Mutating a nanobody against a Streptomyces cupin domain protein

An aspartate on a loop was the most distinctive residue of this site, with polar and hydrophobic side chains of the starting nanobody gathered around it. The target was a cupin domain-containing protein from an unclassified Streptomyces. All structures and binding effects here were inferred by computation, and none was measured.

Target sequence: MLSAEATAGLQAELLATGKIRNGLSITATGPTEITYRRVSLQPSGFTGWHYHPGPVAVVVKSGVLTRMFCDGSSEVSGPGESIIEPAGPEHVHAGCNRGDVPVVLYMVYFIPHGAEHAVATEVPPIWQPSGIPAPTGLETAA

Starting nanobody (VHH): DVQLQESGGGLVQAGGSLRLSCAASGSLSSFISVGWWRQAPGKEREFVARITDEGRINLADSVKGRFTISIDSAENTLALQMNRLKPEDTAVYYCFALRYGMYWGQGTQVTVSS

Predicted complex (target, then binder):
Amino acid sequence: MLSAEATAGLQAELLATGKIRNGLSITATGPTEITYRRVSLQPSGFTGWHYHPGPVAVVVKSGVLTRMFCDGSSEVSGPGESIIEPAGPEHVHAGCNRGDVPVVLYMVYFIPHGAEHAVATEVPPIWQPSGIPAPTGLETAA
Amino acid sequence: DVQLQESGGGLVQAGGSLRLSCAASGSLSSFISVGWWRQAPGKEREFVARITDEGRINLADSVKGRFTISIDSAENTLALQMNRLKPEDTAVYYCFALRYGMYWGQGTQVTVSS
Repeated sequence: MLSAEATAGLQAELLATGKIRNGLSITATGPTEITYRRVSLQPSGFTGWHYHPGPVAVVVKSGVLTRMFCDGSSEVSGPGESIIEPAGPEHVHAGCNRGDVPVVLYMVYFIPHGAEHAVATEVPPIWQPSGIPAPTGLETAA
Repeated sequence: DVQLQESGGGLVQAGGSLRLSCAASGSLSSFISVGWWRQAPGKEREFVARITDEGRINLADSVKGRFTISIDSAENTLALQMNRLKPEDTAVYYCFALRYGMYWGQGTQVTVSS
């Protein structure tokens, strides 16, 4: 970006960079809080099932993140990849670390003022033991 | 209420191809995800493929490179092109659509003979 000698008194630290495969659209209408969070998910770690009241952008800094969705599908994202998690209660998902090193994520939340960053939910029916096998390595929510 | 109807199942020799279709009573674009699950005799249901409303496609590892999922917007149908079929692909295939809950079709039988 800038050379080390382009300005005086400037200190900058690059936290994470990631690419999005399918383009990016983020919309927030009304009062919105922007929160930056570094998240570390240990091997066998599990986020619990949840949704976000507003969109979230995620950069995978290290490790390999597995995300599971209400339709029974999953996605794997590795270092340098980015994810946009859409808002709303129809977008319930969970994350887990099936690898042997920590997953480190840099996250930006665009959440309606006063709302929670994540809203915990029950396990989606497609993932419950009664009719569909639980994912191998599913851990209790942290 | 949403109704889904699969078609295109049948008997095929190993190495052959089939194309499944799923017709929906409402616009497929109104769902956050549409796709296919399958269940072989005596086994639990398993995920096959899905497309999101943003165009993301996910396939199960066991079918990658052999199956293709698509939406025909003119016909408002979801399709599953199944190539290089194996006896292990023998199952009832169910179309699904996700909004706030999951809607399922009644299933179509695919039988792959060796």

Numbering runs sequentially along each chain and follows no antibody scheme. The aspartate was target D71, contacted by binder S33, W37, R50, F96, L98 and M102. The binder's CDR2 also met the target strand from S73 to E75, CDR1 and CDR3 met the target loop from P89 to H91, and framework residues covered target I126 and I132. Every mutation was made in the binder, on the running best at that point.

Trial 1. The L98I and Y100F variant was predicted to bind the target less strongly than the starting design. In CDR3, L98 had rested against target C70 and D71, and Y100 against target P89 and E90. The variant could not be placed reliably, so its contacts were unknown. Isoleucine branches closer to the backbone than leucine and may have fitted poorly, but the two mutations were not separated. Neither was kept.

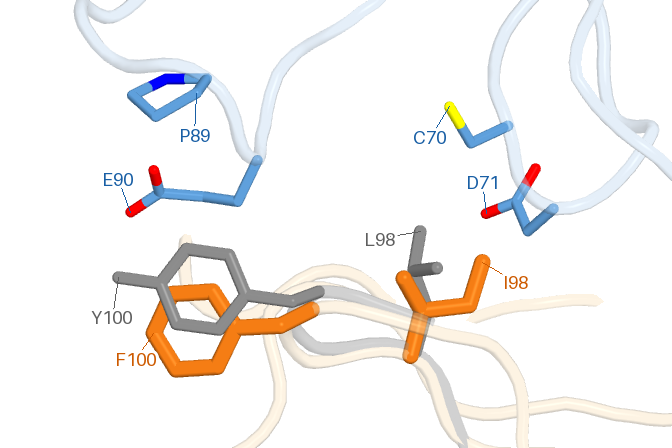
L98I and Y100F overlaid on the earlier pose, with old side chains in gray, new ones in orange, and target C70, D71, P89 and E90 in blue. Each close-up shows one of several predicted models, with close polar atoms joined by dashes; some don't hold up in repeat predictions, and the text doesn't count them.

Trial 2. N58K with L98P rendered the binder far less potent in predicted binding, and the starting design stayed. N58 in CDR2 had hydrogen bonded to the backbone of target S74 and touched E75, while L98 had covered target C70 and D71. No dependable pose emerged. Proline restricts the backbone and lacks an amide hydrogen, so it plausibly distorted CDR3, although the lysine may have contributed.

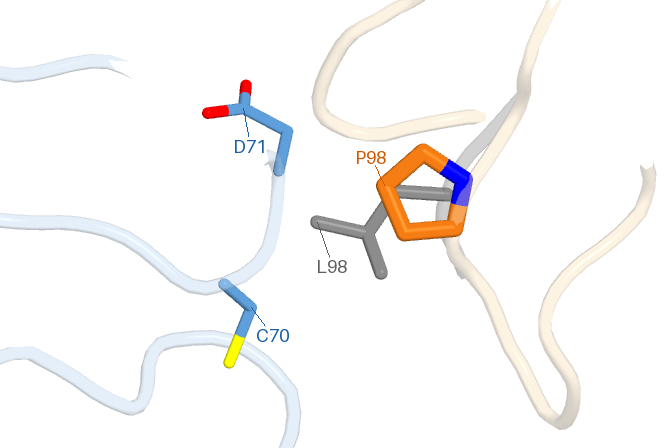
L98P overlaid on the earlier pose beside target C70 and D71.

Trial 3. In this binder, I32V boosted predicted binding and was carried forward. V32 in CDR1 lay against target E90 and H91 just as isoleucine had, while binder M102 lost its contact with target I126. The smaller side chain may have sat more comfortably against the loop, but the contacts did not explain the gain.

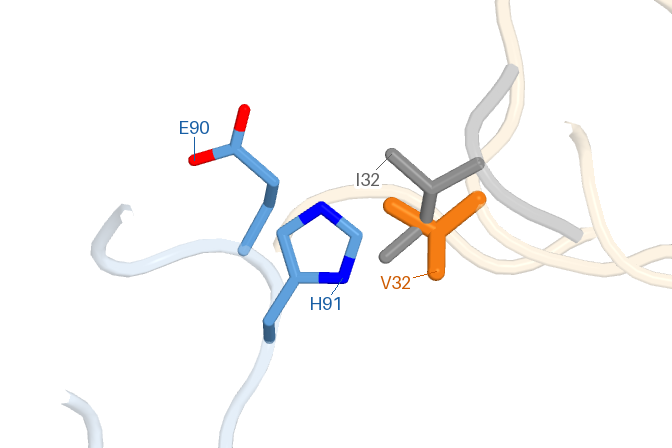
I32V beside target E90 and H91.

Trial 4. The Y100F and G101E variant seemed, by computation, to bind more strongly than the running best, and it took over. F100 kept the tyrosine's packing against target P89 and E90, suggesting that the hydroxyl was dispensable. Binder position 101 made no lasting target contact before or after, so any effect there was probably indirect. Neither mutation could be credited alone, though the result made L98I the likelier problem in trial 1.

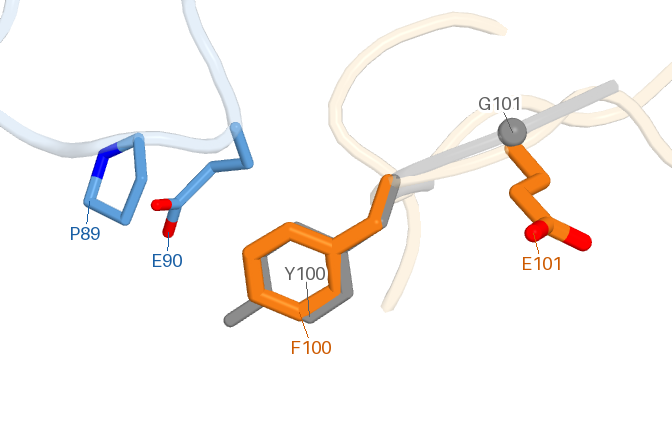
Y100F and G101E with target P89 and E90.

Trial 5. R99K with F100L made the binder more potent in modelled binding, and both were kept. K99 only grazed target E90, as arginine had, and L100 took over the ring's contacts with target P89 and E90. An aliphatic side chain apparently sufficed against the proline ring and the glutamate's methylenes. The unchanged contacts left the source of the gain unclear.

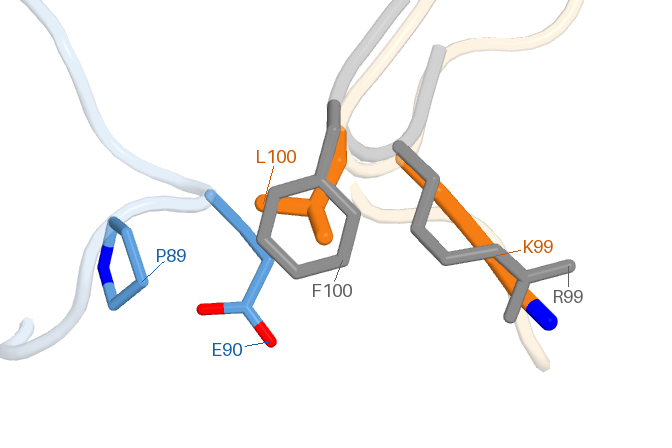
R99K and F100L near target P89 and E90.

Trial 6. L98Y did not appreciably alter predicted binding, so leucine stayed. The tyrosine still touched target C70 but traded packing against D71 for a hydrogen bond to the backbone of E90. Elsewhere, binder N58 gained a hydrogen bond to target E75, and binder S33 stopped packing against D71. The gains and losses may have cancelled, and position 98 evidently had room for a ring.

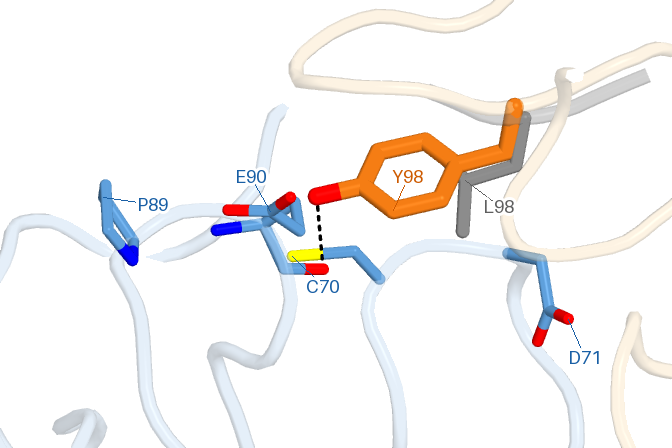
L98Y among target C70, D71, P89 and E90.

Trial 7. The F96H and K99H variant was expected to bind far less strongly than the running best and was dropped. In CDR3, F96 had pressed against target D71, whereas K99 had hardly reached target E90. The new complex was too uncertain to read. Replacing a hydrophobic ring at the center with a smaller, polar one seemed the likelier cause, though it was not tested alone.

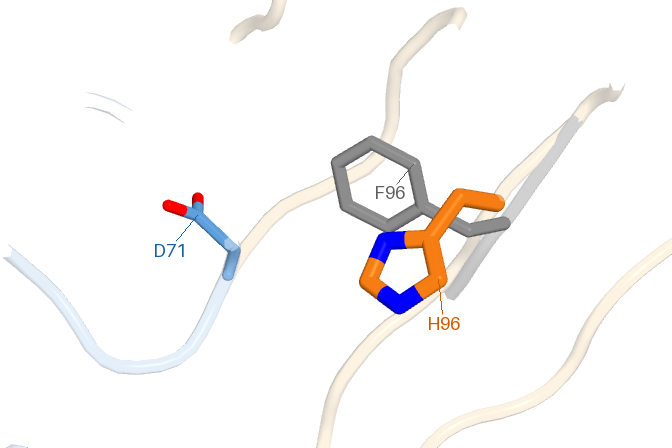
F96H beside target D71.

Trial 8. S33N with L100I left the binder far less potent in computed binding, and neither was retained. S33 in CDR1 had hydrogen bonded to target D71 and packed against it, while L100 had covered target P89 and E90. With no reliable pose, the cause was uncertain. Asparagine may have been too long to reproduce the serine's bond, or the branching of isoleucine may have suited CDR3 poorly.

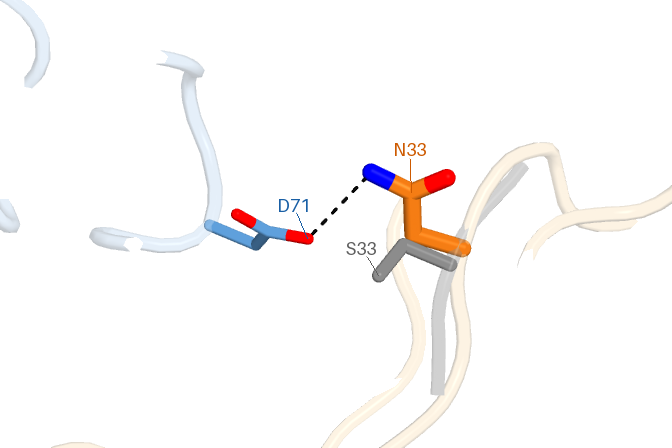
S33N beside target D71.

Trial 9. In this binder, R50V with M102F sharply reduced predicted binding, and the pair was discarded. R50 in CDR2 had formed salt bridges with target D71 and E75 and lain against S73, and M102 in CDR3 had touched D71. The variant found no convincing placement. Valine has neither the charge nor the reach to span those carboxylates, a plausible explanation, though the rigid ring at 102 could have added to the loss.

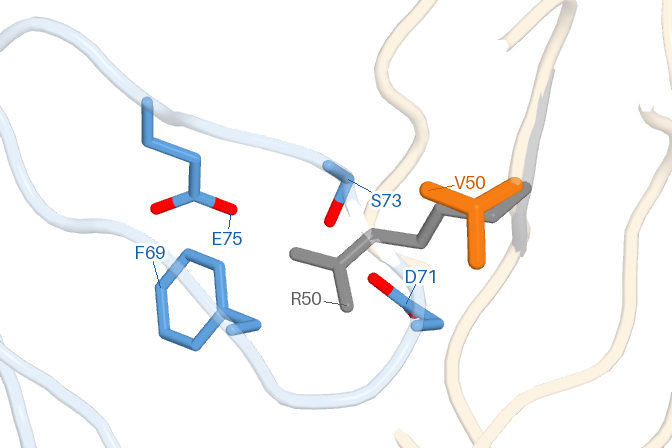
R50V overlaid on the earlier pose with target F69, D71, S73 and E75.

Trial 10. The E54Y and K99F variant appeared in the model to bind far less strongly than the running best, which stood. E54 in CDR2 had brushed target P86, and Y54 made no stable contact. F99 now packed against target E90, and binder M102 regained target I126. These contacts did not account for so large a loss, a reminder that added packing need not improve a design.

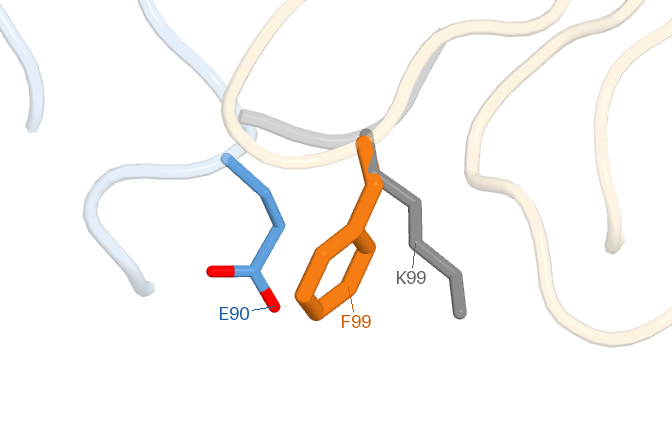
K99F beside target E90.

Trial 11. K99R with M102L rendered the binder neither clearly more nor less potent in predicted binding, so the pair was not adopted. R99 skimmed target E90 as lysine had. L102 kept the contact with target D71 and added I126, while binder S33 and L98 lost their packing against D71. Leucine looked like a workable substitute for methionine, perhaps because both are aliphatic and similar in size.

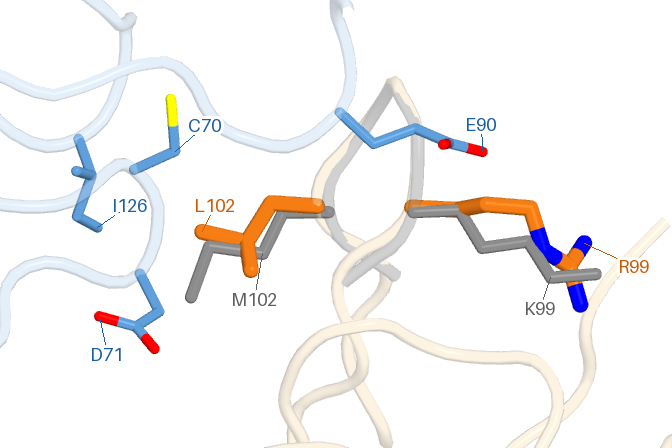
K99R and M102L with target C70, D71, E90 and I126.

Trial 12. R50Y with N58R greatly reduced modelled binding, and the running best was unchanged. R50 had paired with target D71 and E75, and N58 had leaned on E75. The variant's contacts could not be determined. Tyrosine cannot form a salt bridge, and a new arginine at 58 did not rescue the design, suggesting that the placement of the positive charge mattered.

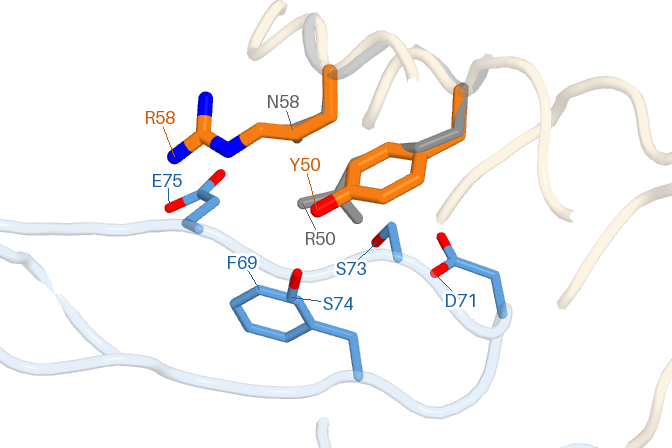
R50Y and N58R overlaid on the earlier pose with target F69, D71, S73, S74 and E75.

Trial 13. The S33T and R50P variant was predicted to bind far less strongly than the running best and was set aside. Both original residues had made polar contacts with target D71, and no trustworthy pose remained. Threonine retains a hydroxyl but adds a methyl group that may have crowded the aspartate. Proline removed the charge at 50 and could also have disturbed the backbone.

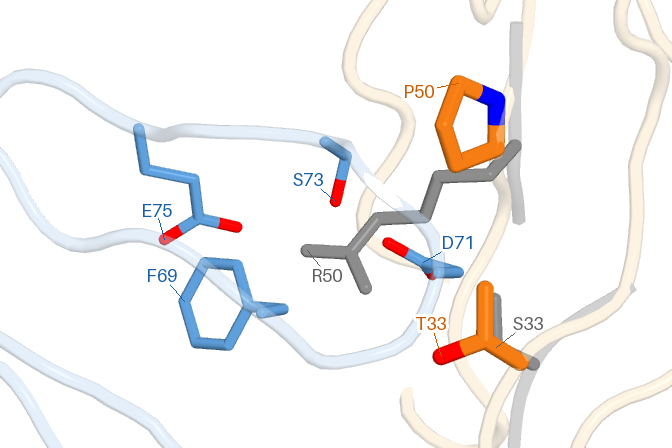
S33T and R50P overlaid on the earlier pose with target F69, D71, S73 and E75.

Trial 14. L98E with L100T made the binder far less potent in computed binding, so both leucines stayed. L98 had packed against target C70 and D71, and L100 against target P89 and E90. The variant could not be positioned with confidence. A glutamate near D71 would probably be repelled, and threonine offered less hydrophobic surface to P89.

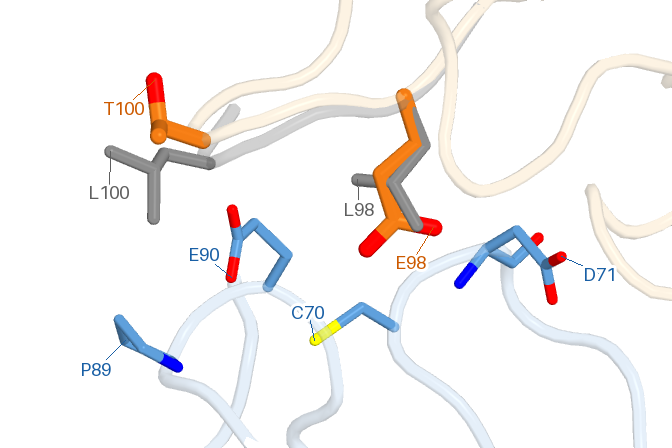
L98E and L100T overlaid on the earlier pose with target C70, D71, P89 and E90.

Trial 15. In this binder, S33D with R56D severely reduced predicted binding and was rejected. S33 had hydrogen bonded to target D71, and R56 in CDR2 had formed a salt bridge with target E75. The new arrangement was unresolved, but each mutation put an acid where the old side chain had faced one, making repulsion a reasonable inference.

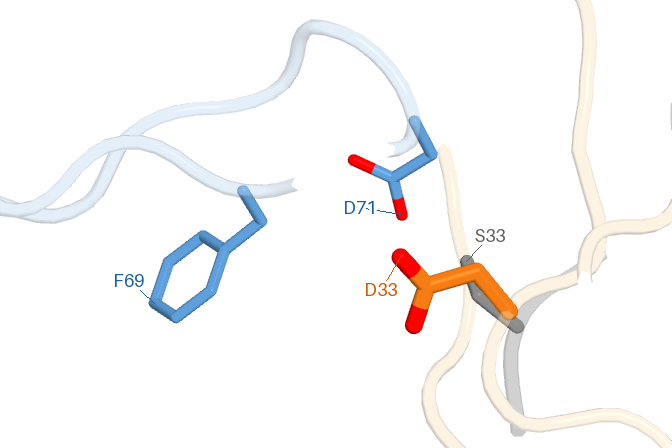
S33D overlaid on the earlier pose beside target F69 and D71.

Trial 16. The R50K variant seemed, by computation, to bind less strongly than the running best, so arginine stayed. Lysine kept the salt bridge to target D71 and hydrogen bonded to S73, but lost the bridge to E75. The pose shifted, and binder S33 and F47 lost their packing against target D71 and G72, respectively. This single mutation suggested that charge alone was insufficient, probably because arginine's broad guanidinium group could span acids that lysine's amine could not.

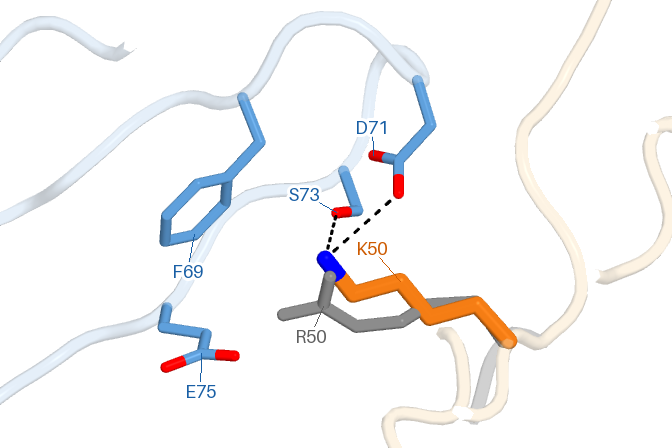
R50K with target F69, D71, S73 and E75.

Trial 17. D53S with N58V rendered the binder more potent in predicted binding, and both CDR2 mutations were carried forward. Position 53 had no persistent target contact in either form. N58 had packed against target E75, whereas V58 only brushed S73, S74 and E75, and binder S33 lost its packing against target D71. The contacts did not explain the gain. Removing a negative charge may have helped against this acidic site, but D53S was not isolated.

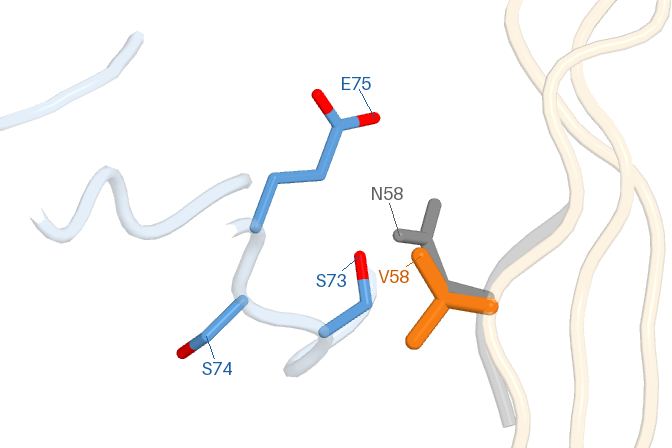
N58V beside target S73, S74 and E75.

Trial 18. M102W reduced modelled binding and was not kept. In the running best, M102 touched target D71 and I126, and tryptophan retained these and reached P133. Binder S33 and R50 also gained packing against target D71, as did R56 against E75. However, framework W37 lost its hydrogen bond to the D71 backbone and its contact with target G72, and framework W104 came off I126. The bulky indole probably displaced neighbors whose contacts were worth more than those it added.

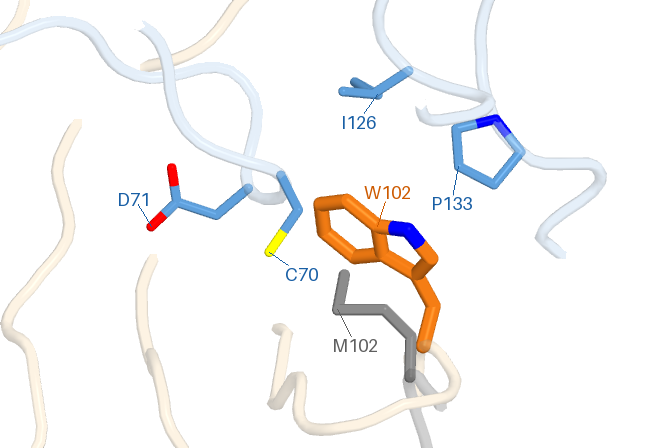
M102W among target C70, D71, I126 and P133.

The overall best was the design from trial 17, which carried I32V, D53S, N58V, R99K, Y100L and G101E. It was predicted to bind far more strongly than the starting design, and its interface was modelled with confidence.

Final sequence: DVQLQESGGGLVQAGGSLRLSCAASGSLSSFVSVGWWRQAPGKEREFVARITSEGRIVLADSVKGRFTISIDSAENTLALQMNRLKPEDTAVYYCFALKLEMYWGQGTQVTVSS

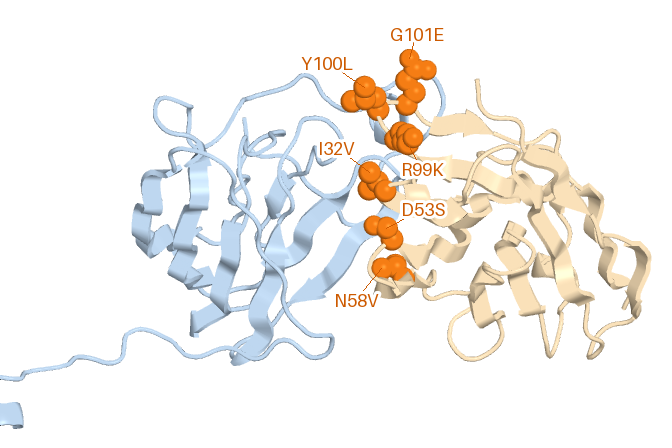
The final complex, with the target in pale blue, the binder in pale orange and the side chains that differ from the start as orange spheres.

The predictions favored a binder built around target D71. That meant a small hydrogen bond donor at binder 33, an arginine at 50 bridging D71 and E75, and W37 bonded to the D71 backbone. Binder R56 also paired with E75, despite lying near the like charge of target R67. Hydrophobic F96, L98 and M102 surrounded this polar center, and W37, M102 and W104 covered target I126. Tyrosine was tolerated at 98, as was leucine at 102 alongside K99R. Against the target loop from P89 to H91, the favored design used modest aliphatic side chains, V32 and L100.

The predictions disfavored even lysine in place of R50, and tryptophan at 102. On the less direct evidence of paired mutations, they also argued against enlarging S33, making 96 polar, putting proline at 50 or 98, and placing acids opposite target D71 or E75.